Mutations in a minibinder against an anti-sigma factor antagonist

The target is an anti-sigma factor antagonist from Pseudomonadota.

Target sequence: MNVKLTFKREDRDNQAVLLRVKGDVTIHTSPRLREELKPLFSASMKEVHVALDDVGFMDSSGIATLVEGLQWARMTGGHFVLSGLSENVRDVFELAKLDTVFDIEDSTA

Starting binder sequence: MSEKEAKRILKLFQEFLLVVAELLLEFASEELIELFLELFDLVVEAKKEYEKGNEEWFKEKKEKVKEYSDIVFKLEEEVKKKKKLKKKQ

In silico complex, binder last:
């Protein structure tokens, strides 16, 4: 079983970026998520979108990293959007009431 | 302890977690991040124990409700003070 976390950055028109995340986000891998996320929040970036379609598990460290991401977006005046939450990850978000805090979209093609 | 009271305690822990998450969004600190992680793990465990019908777990954790309520109240006041000082600058 491969527990490594991988990323694909896709720049978009209109000062937006998509970050596709693959793997499990745990206390051992969330520092890498943070390293990939933090540079995306610049004064000129209007939207950071994190696609979690290939993330099957996320613990509290991963959730805290996403909360930091939302804070960075608010500091820069941009939008932070999550998509593709698996059933397991969505259940964790709802348990923590974070579904009322984040802008969450359905998975898209 | 009844199932109804256990469910209420679970909901209170969830509310504390949400408040701490909102505080983190306004004014991040290492202390708030640590509390968020602690509360998050507590809520996950509480959900599991609630589904098992482990009412004794909730009896043992009832004292934590008061502790977290006091901690969250103090942190809310501290964040409000820091926001006020930051706006003055």
């Amino acid at each position: 079983m491969n527990v490594k976390l991988t990323f694909k950055r896709e720049d978009r028109d209109n000062q937006a970026v998509l970050l596709r995340v693959k793997g499990d986000v745990t206390i051992h891998t969330s520092p890498r998520l943070r390293e990939e996320l933090k540079p995306l929040f610049s004064a000129s970036m209007k939207e950071v979108h994190v696609a979690l379609d290939d993330v099957g598990f996320m613990d509290s460290s991963g959730i805290a990293t996403l909360v930091e991401g939302l804070q960075w977006a608010r500091m820069t005046g941009g939008h932070f959007v999550l998509s593709g939450l698996s059933e397991n990850v969505r259940d964790v978000f709802e348990l923590a009431k974070l579904d009322t805090v984040f802008d969450i979209e359905d998975s898209t093609a | 302890m009844s199932e109804k009271e256990a469910k209420r305690i679970l909901k209170l822990f969830q509310e504390f977690l949400l408040v701490v998450a909102e505080l983190l969004l306004e004014f991040a600190s290492e202390e708030l991040i640590e509390l968020f992680l602690e509360l998050f793990d507590l809520v996950v465990e509480a959900k599991k124990e609630y589904e098992k019908g482990n009412e004794e777990w909730f009896k043992e954790k009832k004292e934590k409700v008061k502790e977290y309520s006091d901690i969250v109240f103090k942190l809310e006041e501290e964040v409000k003070k820091k926001k006020k000082l930051k706006k003055k600058q």

None of these binders has been made or assayed, and all structures and effects on binding are computed predictions.

The first mutant is L25M, in binder helix 1, where Leu25 lies against the target's Val67, Leu70, Gln71 and Arg74. The calculation has no real preference between it and the starting design, which remains the reference. Met25 keeps target Leu70 and Arg74 and trades Val67 and Gln71 for Val101, while binder Glu26 gains a salt bridge to Arg74. The gains and losses may simply cancel.

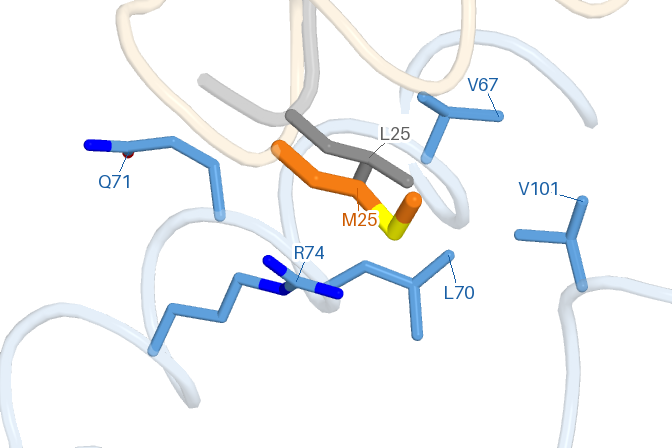
L25M among target Val67, Leu70, Gln71, Arg74 and Val101, with the old side chain in gray, the new one in orange and the target's residues in blue. Only one of the repeated predictions is pictured each time, with dashes for its possible hydrogen bonds; the text goes by what most predictions agree on, which may be fewer bonds.

F36L replaces a ring in binder helix 2 that touches target Ile63 and Ala64. The mutant is about level with the reference by the score and is not kept. Leu36 meets target Ala64 and Val67 but leaves Ile63, and binder Leu25 loses its contacts with Val67 and Gln71. A branched aliphatic side chain seems an adequate substitute for the ring in this setting.

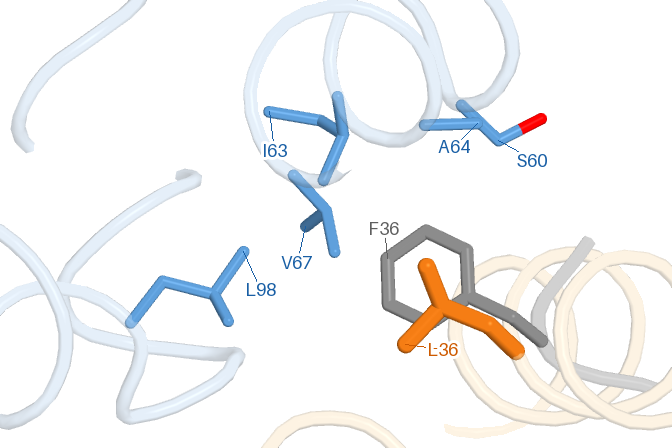
F36L with target Ser60, Ile63, Ala64, Val67 and Leu98.

F27E puts a charge in a binder loop, where Phe27 only grazes target Gln71. Performance in silico is essentially unchanged, and the reference stands. Glu27 is just as marginal a neighbor of Gln71. The position probably lies too far toward the edge of the interface for even this large change in chemistry to matter.

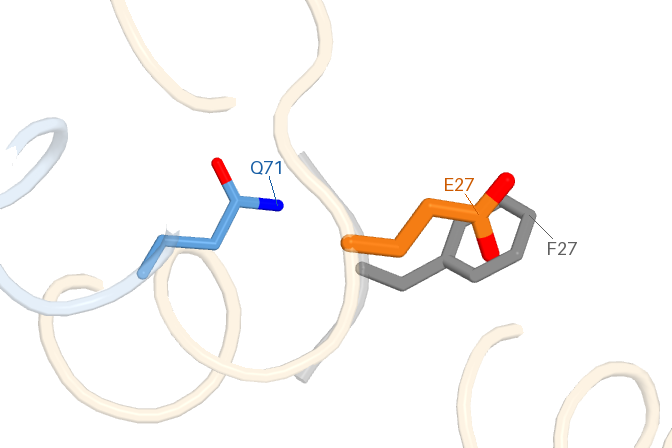
F27E beside target Gln71.

F40L shrinks a helix 2 residue whose ring contacts target Ser60, Ile63, Val92 and Ala96. The mutation is predicted to stabilize the complex, and this mutant becomes the reference. Leu40 retains only Ser60 and Ile63 of those partners, but binder Leu37 now also reaches target Ser61 and Ala64. A plausible reading is that the ring was too bulky, and that leucine lets the neighboring turn of the helix settle against the target.

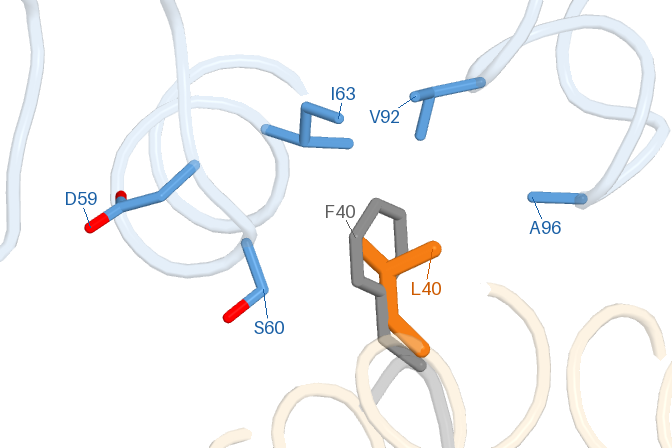
F40L with target Asp59, Ser60, Ile63, Val92 and Ala96.

F36M changes binder Phe36, which in the new reference rests on target Ile63, Ala64 and Val67. This mutant underperforms in silico and is dropped. Met36 holds Ala64 and Val67 and reaches target Leu98, but gives up Ile63. Leucine also lost Ile63 and paid no penalty, so that loss alone is an unlikely explanation. Methionine's flexibility may be the cost, or the ring may matter more now that binder position 40 is smaller.

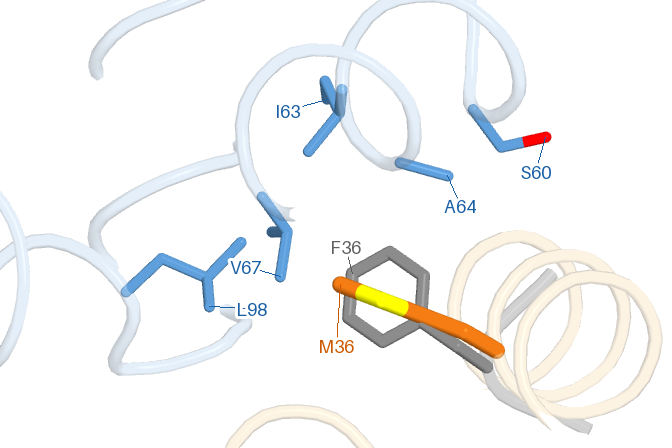
F36M with target Ser60, Ile63, Ala64, Val67 and Leu98.

V43Y introduces an aromatic side chain farther along helix 2, where Val43 touches target Leu95. It is strongly disfavored by the calculation, and valine stays. The mutant cannot be placed reliably on the target, so there are no new contacts to interpret. Perhaps the space beside Leu95 is too tight for a tyrosine.

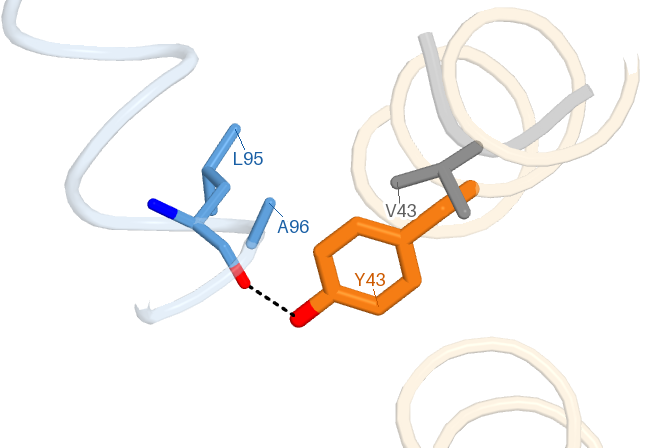
V43Y near target Leu95 and Ala96.

The next mutant combines L40Y and V43M. In the reference, binder Leu40 sits against target Ser60 and Ile63, and binder Val43 against target Leu95. The pair is inferior by the score, and neither mutation is carried forward. The modelled arrangement is again too uncertain to yield contacts. Both mutations add bulk to the same face of helix 2, which suggests crowding, but this mutant cannot separate their effects.

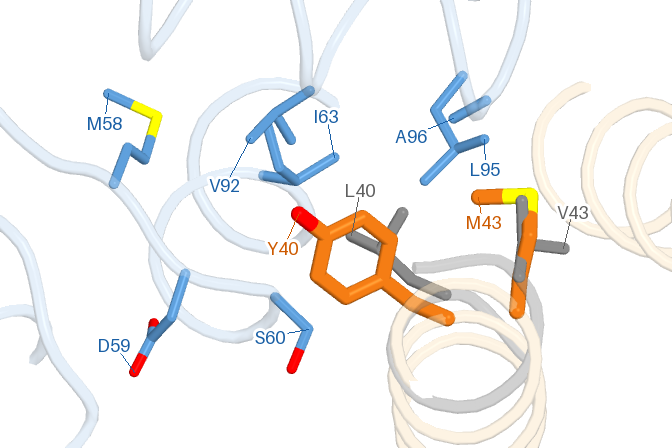
L40Y and V43M with target Met58, Asp59, Ser60, Ile63, Val92, Leu95 and Ala96.

L25F places a ring in helix 1, where Leu25 currently contacts target Val67, Leu70 and Gln71. The mutation is predicted to destabilize the complex and is set aside. No trustworthy binding geometry emerges. Since methionine was tolerated here, the site may accommodate an aliphatic chain more easily than a broad, rigid ring.

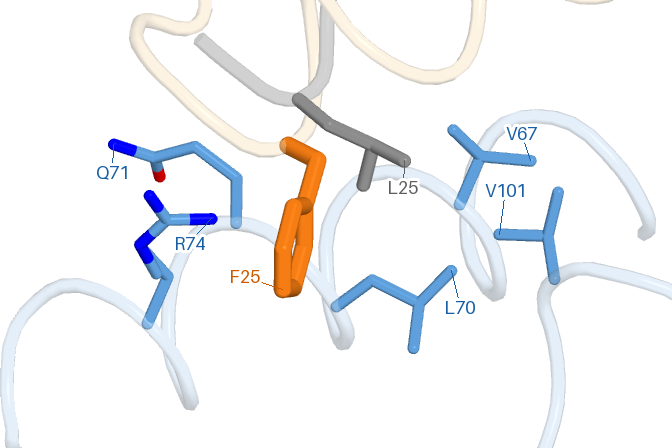
L25F with target Val67, Leu70, Gln71, Arg74 and Val101.

L37E swaps a hydrophobic residue of helix 2 for an acidic one, at a position touching target Ser60, Ser61 and Ala64. The mutant outperforms the reference in silico by a wide margin and takes its place, so F40L and L37E now travel together. Glu37 has the same target neighbors as the leucine, and the contacts alone do not explain the gain. A patch bearing serine hydroxyls may be better matched by a polar tip, while the methylene groups of glutamate can still cover the alanine.

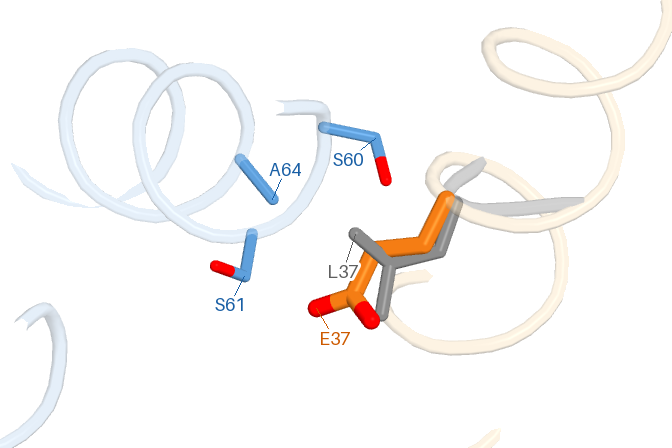
L37E against target Ser60, Ser61 and Ala64.

Q14N shortens a helix 1 side chain that forms a hydrogen bond with the backbone of target Leu95. By the score the mutant is far inferior, and it is discarded. Asn14 makes only glancing contact with target Leu95 and Ala96, and the hydrogen bond is gone. The amide group is the same, so the likely problem is reach: with one methylene fewer, it falls short of a backbone partner that has little freedom to move.

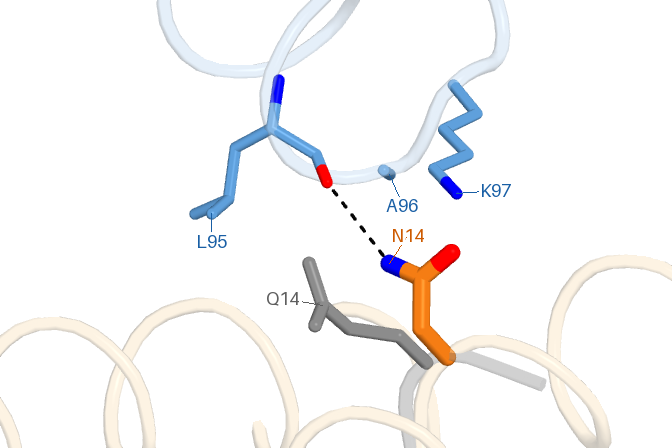
Q14N with target Leu95, Ala96 and Lys97.

One turn along helix 1, L18N alters the leucine that leans on target Lys97. The calculation disfavors the change, so Leu18 is retained. Asn18 still touches Lys97, and any difference may lie in the quality of that contact. Much of a lysine side chain is hydrocarbon, which leucine presumably covers better than a short polar amide does.

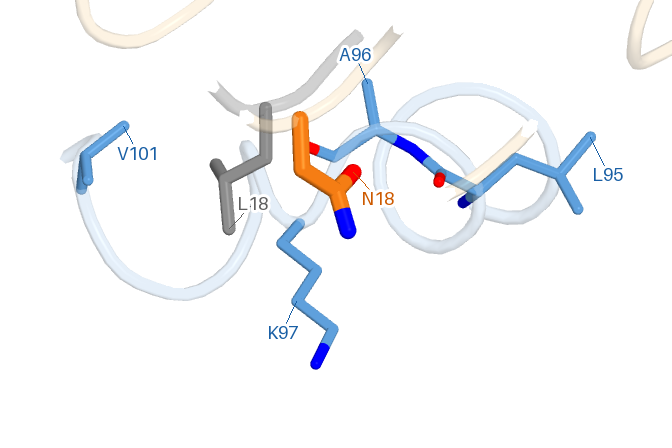
L18N with target Leu95, Ala96, Lys97 and Val101.

L24F enlarges a helix 1 residue that contacts target Val67. The predicted stability of the complex is about the same, and the mutation is not adopted. Phe24 spreads over target Ala64, Val67 and Glu68, and binder Val44 picks up target Val92. There appears to be room for a ring here, but the wider footprint brings no net benefit.

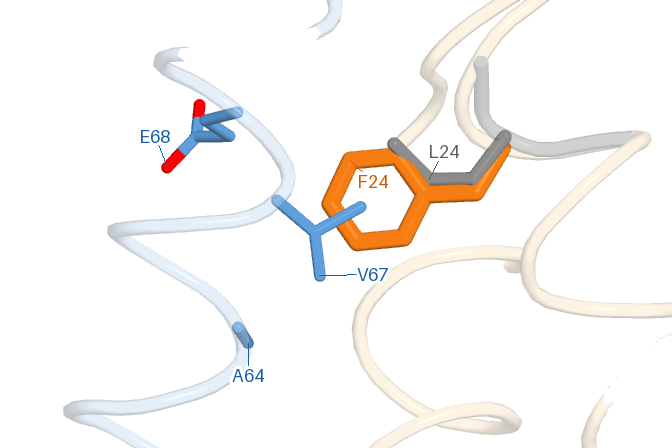
L24F with target Ala64, Val67 and Glu68.

E37Q removes the charge from binder Glu37, which lies over target Ser60, Ser61 and Ala64. The calculation is indifferent to the swap, and glutamate remains in the reference. Gln37 keeps the same partners. This suggests that the earlier gain over leucine comes from polarity or side-chain shape, with little need for a negative charge.

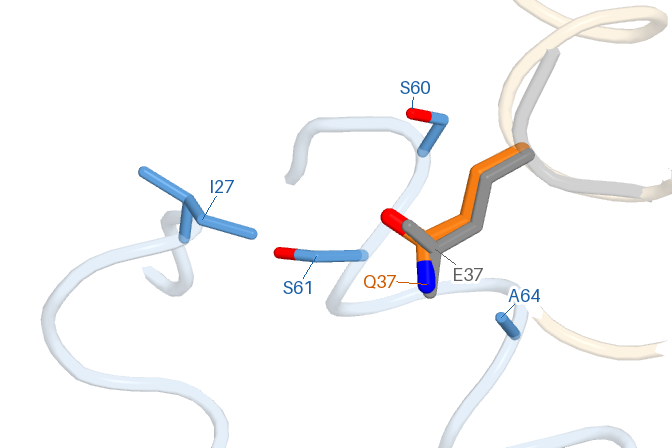
E37Q with target Ile27, Ser60, Ser61 and Ala64.

L40Y now appears on its own, replacing the binder leucine that touches target Ser60 and Ile63. It is predicted to destabilize the complex severely and is rejected. Tyr40 keeps Ser60 and exchanges Ile63 for target Val92. Losses also run along binder helix 2: Phe36 leaves target Val67, Glu37 leaves target Ala64, and Asp41 no longer hydrogen bonds to target Ser60. The large ring probably props the helix away from the target, in agreement with the preference for leucine over phenylalanine.

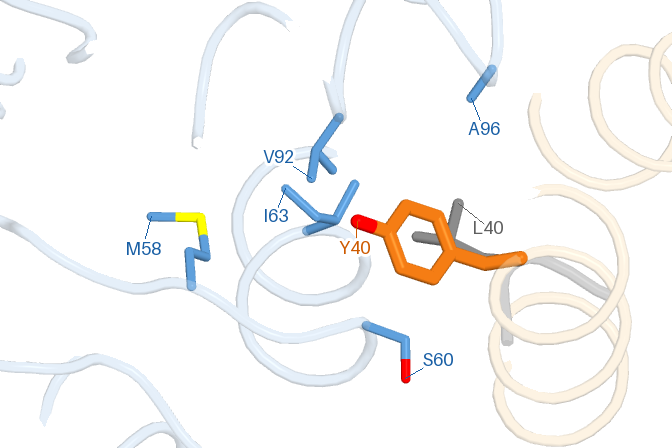
L40Y with target Met58, Ser60, Ile63, Val92 and Ala96.

Another mutant pairs L24I with K81A. Binder Leu24 contacts target Val67, whereas Lys81, in binder helix 3, has no consistent contact with the target. The combination is superior by the score and becomes the reference, with both mutations kept. Ile24 still meets Val67, Ala81 has no steady partner on the target, and binder Leu25 loses its contact with Val67. These contacts do not account for the improvement. It could come from isoleucine's different branching, from alanine's tendency to favor a helix, or from both, since neither mutation is tested alone.

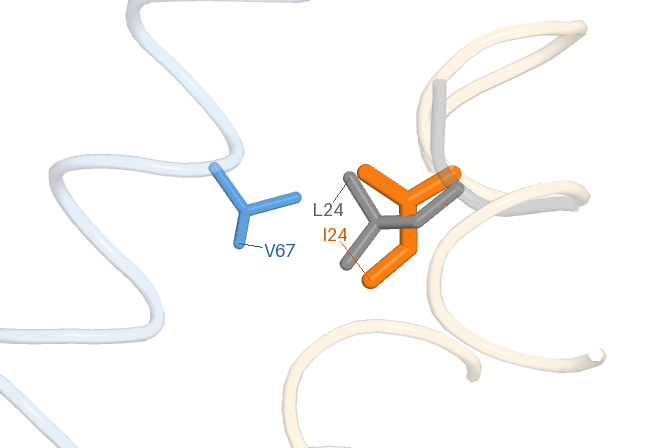
L24I beside target Val67.

L25F is tried on this new background, where binder Leu25 touches target Leu70, Gln71 and Arg74. The mutant underperforms the reference in silico, and leucine is kept. Phe25 stays with Leu70 and Arg74 but loses Gln71. A setback on two different backgrounds strengthens the inference that the ring is a poor shape for this site.

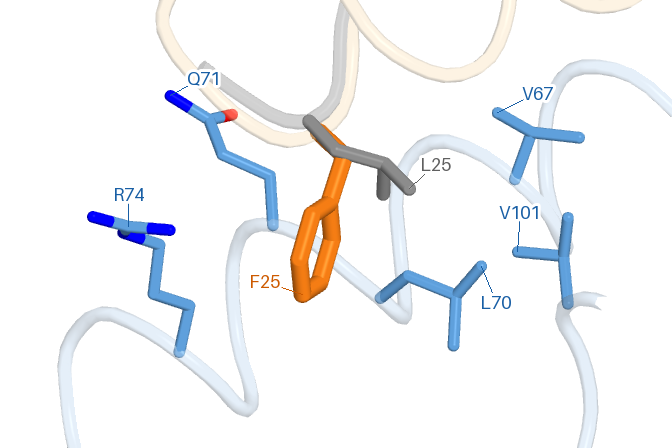
L25F on the Ile24 background, with target Val67, Leu70, Gln71, Arg74 and Val101.

The best design overall carries L24I, L37E, F40L and K81A. The calculation favors it strongly over the starting binder, and its interface is predicted with confidence.

Final binder sequence: MSEKEAKRILKLFQEFLLVVAELILEFASEELIELFEELLDLVVEAKKEYEKGNEEWFKEKKEKVKEYSDIVFKLEEEVKAKKKLKKKQ

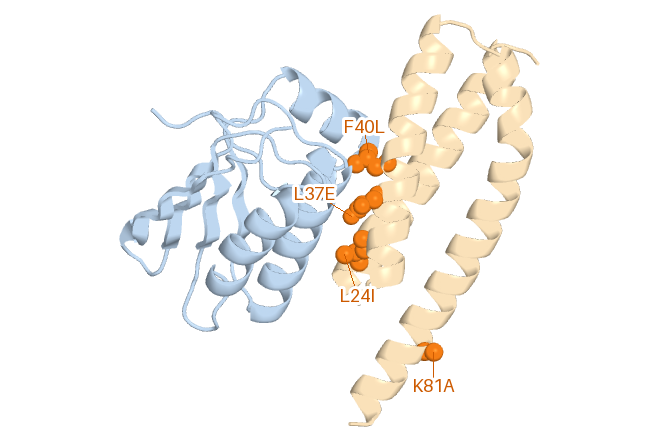
The whole final complex, with the target in pale blue, the binder in pale orange and the side chains that differ from the start as orange spheres.

The predictions favor a binder that lays two helices across the target's Ser60 to Arg74 and Val92 to Lys97 stretches. On binder helix 1, they favor glutamine at 14, long enough to hydrogen bond to the backbone of target Leu95, and leucine over asparagine at 18, against target Lys97. Binder position 24 accepts several hydrophobic side chains against target Val67, with isoleucine favored in the company of K81A. Position 25 suits leucine or methionine near target Leu70 and Arg74, while loop position 27 takes phenylalanine and glutamate equally well.

On binder helix 2, the predictions favor glutamate or glutamine at 37, over target Ser60, Ser61 and Ala64. They also favor leucine at 40, against target Ser60 and Ile63, and a compact valine at 43, beside target Leu95. Phenylalanine serves at 36, over target Ile63, Ala64 and Val67, and leucine matches it on the starting background. The final model also has binder Asp41 hydrogen bonded to target Ser60, and binder Leu17, Ala28, Ile33 and Lys47 touching target Ala96, Gln71, Glu68 and Leu95 respectively, though no mutant tests these positions.

The changes to avoid in the binder, according to the predictions, are aromatic rings at 25, 40 and 43, asparagine at 14 or 18, and methionine at 36. On this surface, a side chain of fitting size and polarity appears to count for more than one that touches additional target residues.